Substitutions in a minibinder against 8-oxo-dGTP diphosphatase

The target is 8-oxo-dGTP diphosphatase from Negativicoccus succinicivorans.

Target sequence: MQRKQPRQRTMGMSVKAIIWHRGRILILQKNDRPGRHPWEFPGGGLEFGEDFAAALRREVREETGLAVEILGPVGLWNFRRHLGRPLTGVMFICRADTEEVTLSFEHLAYRWVRPEELAEYPLHASLRKALAQIRPAQLAQAAKLAQQLVGENK

Starting binder sequence: FEDIIRALGREQPTSDDFFNFLAAYLVYRGIPNIEDPEDREFMFDALEEFIRQNIRNFEREGTPYARRLADASRLLLRALRELHRQFQ

The two are predicted to dock like this:
Amino acid sequence: MQRKQPRQRTMGMSVKAIIWHRGRILILQKNDRPGRHPWEFPGGGLEFGEDFAAALRREVREETGLAVEILGPVGLWNFRRHLGRPLTGVMFICRADTEEVTLSFEHLAYRWVRPEELAEYPLHASLRKALAQIRPAQLAQAAKLAQQLVGENK
Amino acid sequence: FEDIIRALGREQPTSDDFFNFLAAYLVYRGIPNIEDPEDREFMFDALEEFIRQNIRNFEREGTPYARRLADASRLLLRALRELHRQFQ
């Protein structure tokens, strides 16, 4: 009776959203162990039967209250959960029509920051490594797409 | 694969179906960069199941575009299995 199906039911994938509004992107301060509280992008793990786009919209809504337009995947990041299986995440560029954020208990604070300011924040190490793999041209292209609908130019 | 991806993206550049396929392709491209062999094996298994679920979903939808995504996903699944074999 043993088959690969029990192991295949374990989800090892997640999503993160790089959400643009008016030239800035959203970061959230994680409500984790006292004394750390690194900043991260909104997102989380896929649930059974869920695809990436559905998981992204659900996690963003749950964590920020935002509805987003997905503009496309741009990169990967890896993270090892405490006591759990490793996660590989797909980062998506998104845009939001408002900057009004309603946090869940999972986060202490939020900031809308310019991309060049990201290096000033204590980001998760795995996320920092994933961001280093995304070429600046990919971020600039995503910023241009976001400007078309929300007037981020100027 | 890049030519196929470009053609599918030009047809529906903002569809969730295309993005779900593209995300699977990106994970496939990233597996060789996973340093820990046990983590890499876990990701081979997880991605295979995800691609198979994508194929089922695209076939259920049944539009001409979804059928092309299913075909592309079958190519990706074969490529994944070949890549996995290279890491044994």

All structures, and the effect of each substitution, are inferred from computational predictions rather than measured.

The first mutant carries E49R in the binder's third helix, where E49 has no stable contact with the target. The substitution makes predicted binding stronger, and this mutant becomes the running best. R49 forms no stable contact here either, so the contacts do not explain the gain.

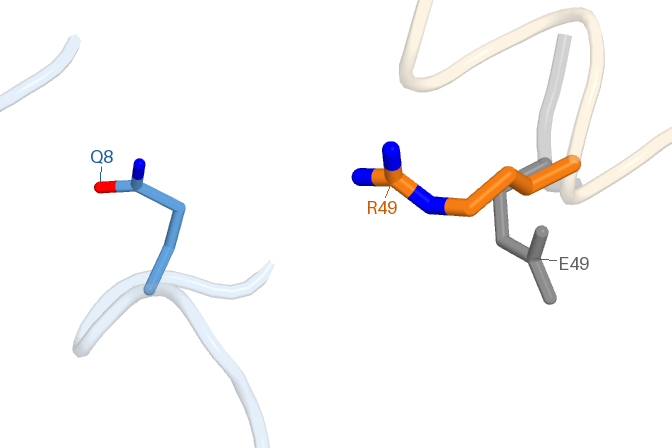
Binder substitution E49R near target Q8, with the old side chain in gray, the new one in orange and the target in blue. Dashes in these pictures mark polar contacts in a single prediction; the text follows the consensus of the predictions, so the two can differ.

The next mutant combines D16Y, F19L and A46S. In the binder's second helix, D16 rests against target A53 and forms a salt bridge with target R57, while F19 covers the target strand residues I70, L71, G72 and P73. A46, in the third helix, grazes target M13. The prediction is that this set greatly reduces binding, and it is dropped. Y16 still meets A53 and R57 but trades the salt bridge for a hydrogen bond, L19 retains only I70, and S46 hydrogen-bonds to the backbone of target M11. The lost charge pair and reduced strand coverage are both plausible causes, but this mutant cannot separate them.

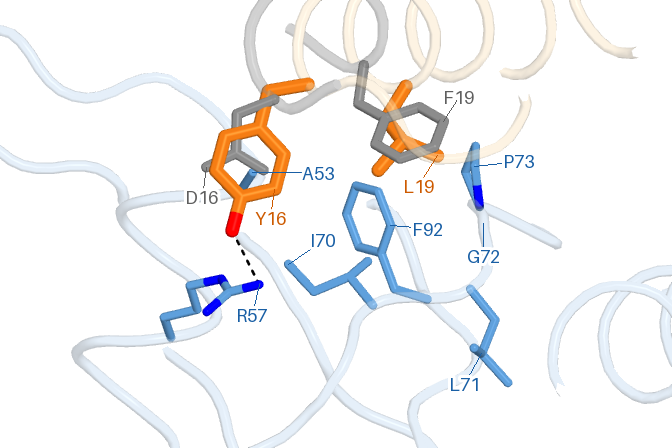
Binder substitutions F19L and D16Y with target A53, R57, I70 to P73 and F92.

L22Y puts an aromatic ring in place of a second-helix leucine that lies against target P73. It rates as neutral for predicted binding, and L22 stays. Y22 keeps the proline contact, while elsewhere binder M43 reaches target G12, binder Q53 reaches target G49 and E50, and binder L47 leaves target M13. Either side chain appears to give the proline an adequate nonpolar partner.

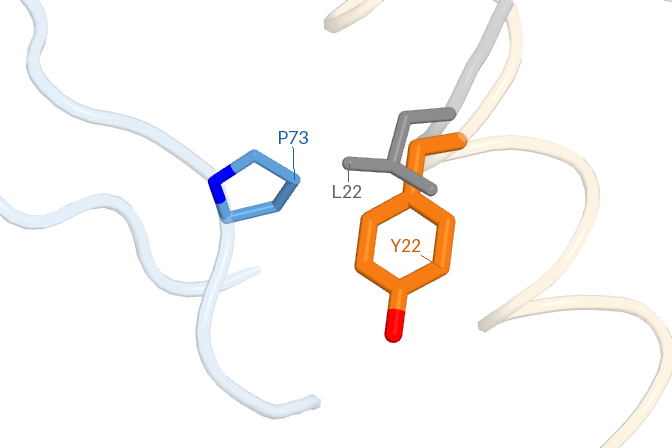
Binder substitution L22Y beside target P73.

One helical turn along, L26R replaces another binder leucine that touches target P73. After this substitution, the predicted affinity is lower, so the running best is unchanged. R26 still contacts P73 and adds a hydrogen bond to its backbone. That bond may not repay the cost of partly removing a charged group from water.

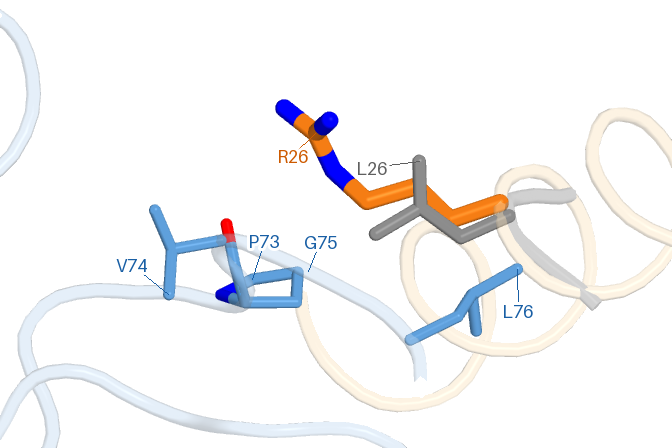
Binder substitution L26R with target P73, V74, G75 and L76.

F19M exchanges the binder ring that spans target I70 to P73 for a flexible, sulfur-containing chain. Under F19M, modelled binding is much worse, and the substitution is discarded. M19 touches I70 and G72 but not L71 or P73, and binder A23 shifts from target V90 to F92. In this version of the binder, hydrophobicity alone seems unable to replace the fit of the ring.

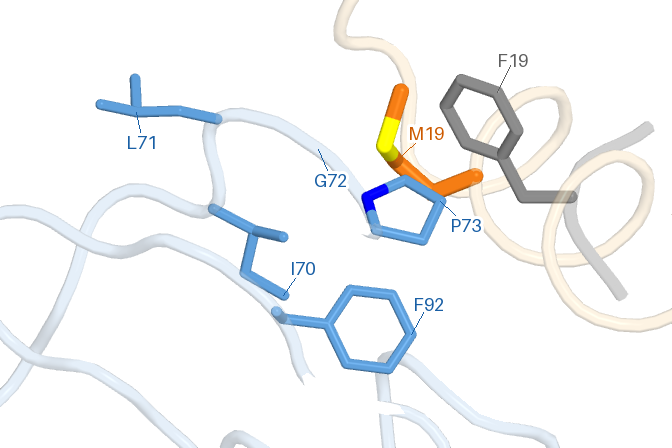
Binder substitution F19M with target I70 to P73 and F92.

D16V places a branched, nonpolar residue where the binder's aspartate meets target A53 and pairs with target R57. It makes predicted binding far weaker and is not kept. The mutant cannot be placed reliably on the target, so its contacts are unknown. Both mutants lacking D16 fare badly, which suggests that the negative charge facing R57 matters, although valine is also a poor helix former.

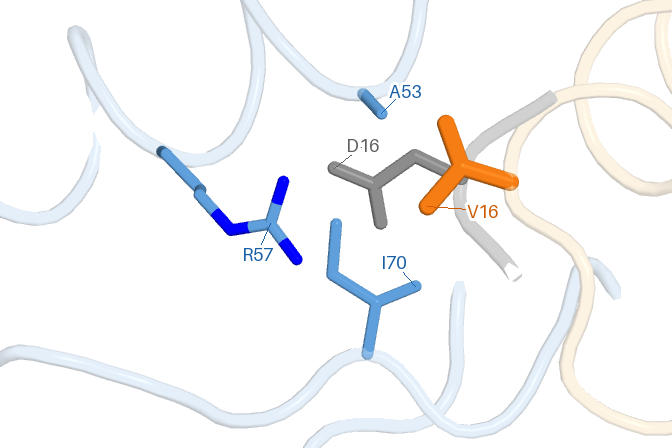
Binder substitution D16V with target A53, R57 and I70.

F1M alters the binder's N-terminal residue, which sits in a loop with no persistent target contact. The predicted call is enhanced binding, and M1 joins R49 in the running best. M1 does not engage the target either. Binder Q53 gains a contact with target G49 and binder L47 loses one with target M13, but these indirect shifts offer no clear explanation.

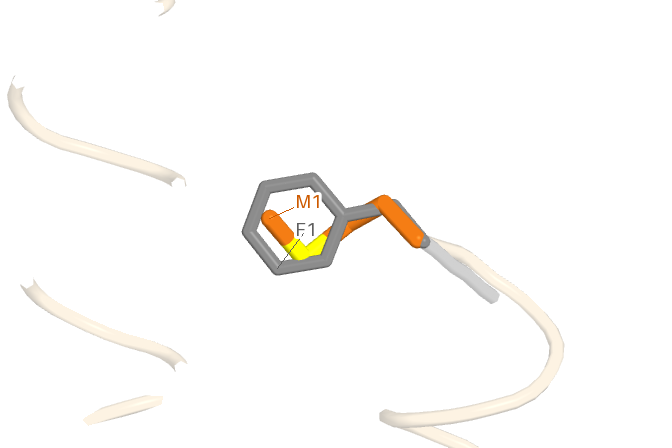
Binder substitution F1M, with no target residue near enough to be drawn.

F19Y adds a hydroxyl to the binder ring lying across target I70 to P73. It is predicted to be a loser for binding by a wide margin, and F19 is retained. Y19 keeps all four contacts and adds a hydrogen bond to the backbone of target L71, so lost contacts cannot account for the result. The hydroxyl may be costly to bury or awkward to accommodate. As with L26R, an extra hydrogen bond does not guarantee a better design.

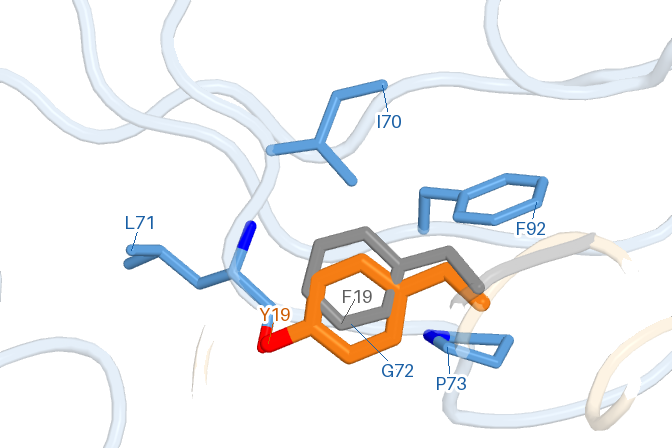
Binder substitution F19Y with target I70 to P73 and F92.

L22K, L26M and F50V are made together. Both binder leucines contact target P73, and F50, in the third helix, lies against target M11, M13, L46, D51 and F52. After these substitutions, the computed affinity is higher, and all three enter the running best. K22 keeps P73, M26 extends from P73 to target V74 and G75, and the smaller V50 retains M11, M13 and F52. Binder A23, A46 and L47 gain contacts with target P73, G12 and M13, respectively, while binder V27 loses target T88. An uncharged, flexible chain at 26 may follow the strand better, and less bulk at 50 may let the helices settle, but no single substitution can be credited.

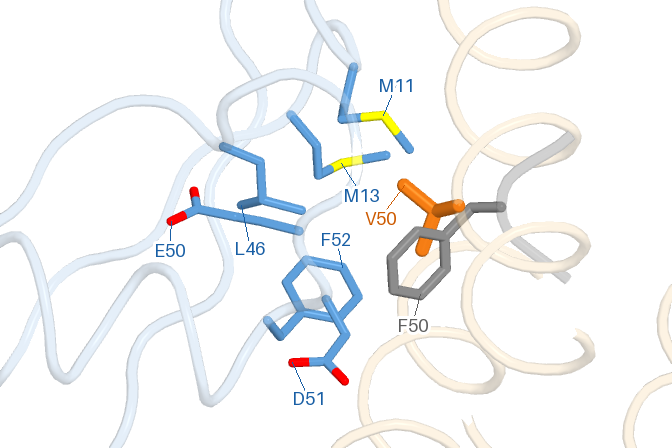
Binder substitution F50V with target M11, M13, L46, E50, D51 and F52.

F42W enlarges a ring in the binder's third helix that touches target G12, R85 and P86. Under F42W, predicted binding is essentially unaffected, and F42 stays. W42 keeps R85 and P86 and hydrogen-bonds to the P86 backbone, but gives up G12. These changes may cancel, or the position may contribute little.

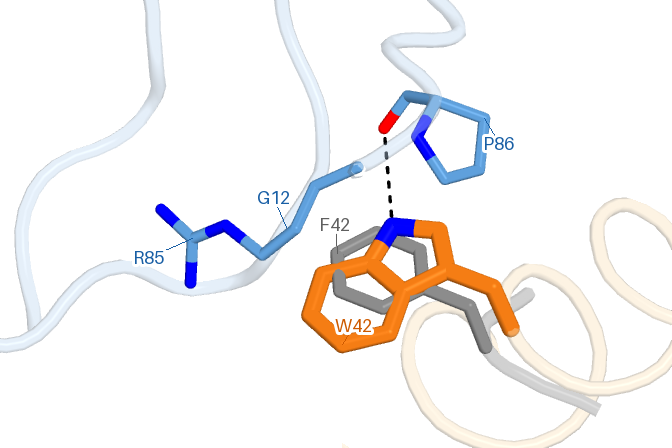
Binder substitution F42W with target G12, R85 and P86.

F19S replaces the binder ring over target I70 to P73 with a small polar group. It makes no appreciable difference to predicted binding and is not carried forward. S19 only brushes those residues and target F92, while binder T14 now contacts target L71. The contrast with F19M and F19Y is not settled by the contacts. T14 may compensate when residue 19 is small, or the substitutions adopted since those mutants may have reduced the dependence on the ring.

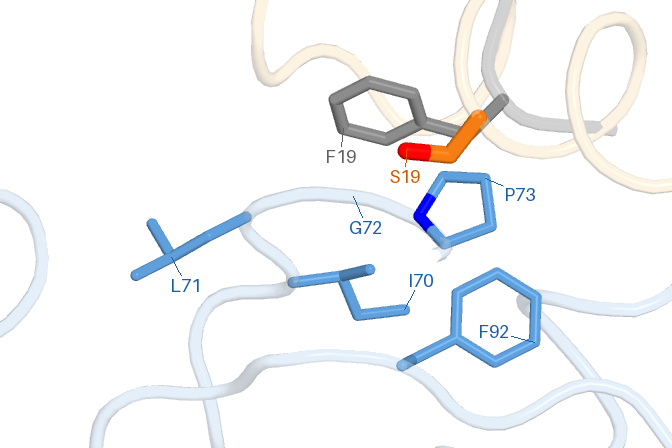
Binder substitution F19S with target I70 to P73 and F92.

Q53Y changes a third-helix glutamine that rests on target G49 and hydrogen-bonds to its backbone. It counts as neutral for modelled binding, so Q53 remains. Y53 preserves both interactions and also reaches target M11, E50 and D51. However, binder N57 loses its hydrogen bond to D51 and binder A23 loses target P73, which may offset the wider coverage.

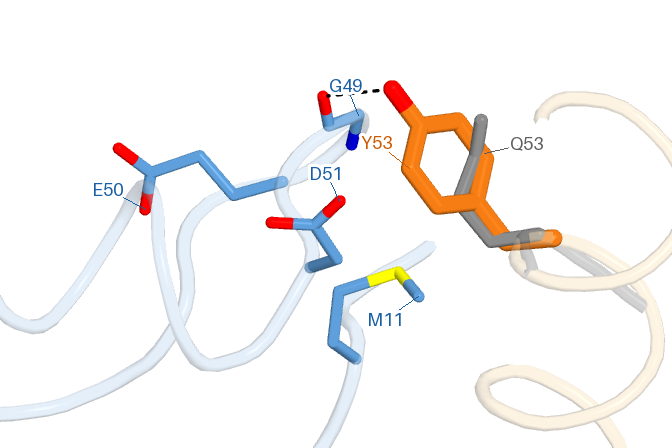
Binder substitution Q53Y with target M11, G49, E50 and D51.

A23I adds bulk to the binder's second helix, where the alanine sits among target F52, P73, V90 and F92. After A23I, the expected affinity is far lower, and the substitution is rejected. No dependable bound arrangement emerges. The likely reason is steric: a methyl group already reaches four nonpolar target residues, so isoleucine probably pushes the surfaces apart despite its suitable chemistry.

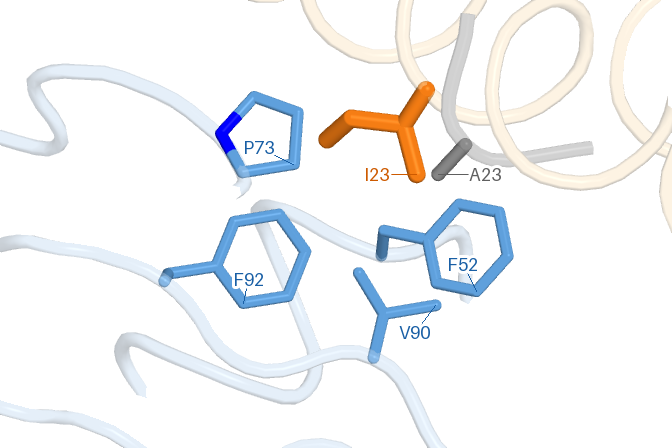
Binder substitution A23I with target F52, P73, V90 and F92.

F42D puts a short acidic side chain in place of the binder ring that meets target G12, R85 and P86. The prediction is that it does little to binding, and the running best stands. D42 forms a salt bridge with R85, but the ring's packing is lost, as is the salt bridge between binder D36 and target R80. Taken with F42W, this suggests that position 42 tolerates very different chemistries.

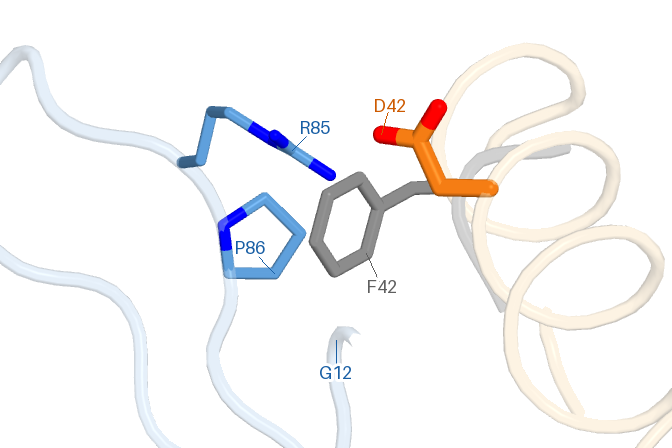
Binder substitution F42D with target G12, R85 and P86.

Another mutant combines F19V, M43Y and L47T. Binder F19 covers target I70 to P73, while in the third helix M43 contacts target M13 and T88, and L47 contacts target M13. Under these substitutions, predicted binding is about the same, and none is kept. V19 meets target I70 and F92, Y43 retains only T88, and T47 has just a marginal contact with M13. Binder T14 again reaches target L71, consistent with compensation for a small residue at 19, although the three effects cannot be separated.

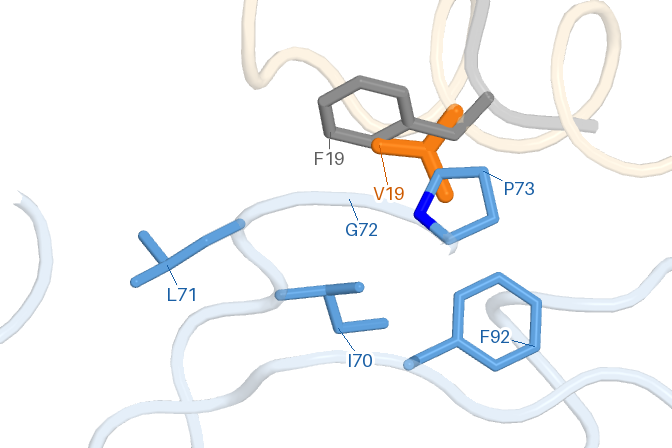
Binder substitution F19V with target I70 to P73 and F92.

The best design overall carries F1M, L22K, L26M, E49R and F50V. It has a confidently modelled interface and is predicted to bind far better than the starting binder.

Final binder sequence: MEDIIRALGREQPTSDDFFNFKAAYMVYRGIPNIEDPEDREFMFDALERVIRQNIRNFEREGTPYARRLADASRLLLRALRELHRQFQ

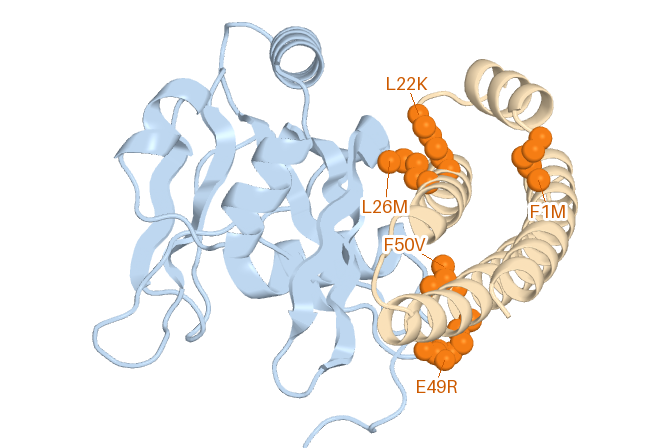
The whole final complex, with the target in pale blue, the binder in pale orange and the side chains that differ from the start as orange spheres.

The predictions favor a binder whose second helix fits closely against the target, with an acidic residue at 16 facing target R57 and a very small one at 23 among target F52, P73, V90 and F92. Binder N20, never varied, hydrogen-bonds to target D51 and the backbone of target F52 and A53. Nothing tried at 19 improves on phenylalanine over target I70 to P73, although the final design tolerates serine there, and valine in combination. Position 26 appears to suit an uncharged, nonpolar chain along target P73 to G75.

On the third helix, the favored design presents nonpolar M43, L47 and V50 to target M13, although V50 and M26 are supported only as a set with K22. Binder R49 hydrogen-bonds to the backbone of target M11 in the final complex, and the unvaried binder residues D36 and D39 pair with target R80. Binder positions 22, 42 and 53 accept the alternatives tried. The predictions argue against removing the charge at 16, adding bulk at 23, placing arginine at 26 and, at least in the earlier designs where they were tested, using methionine or tyrosine at 19.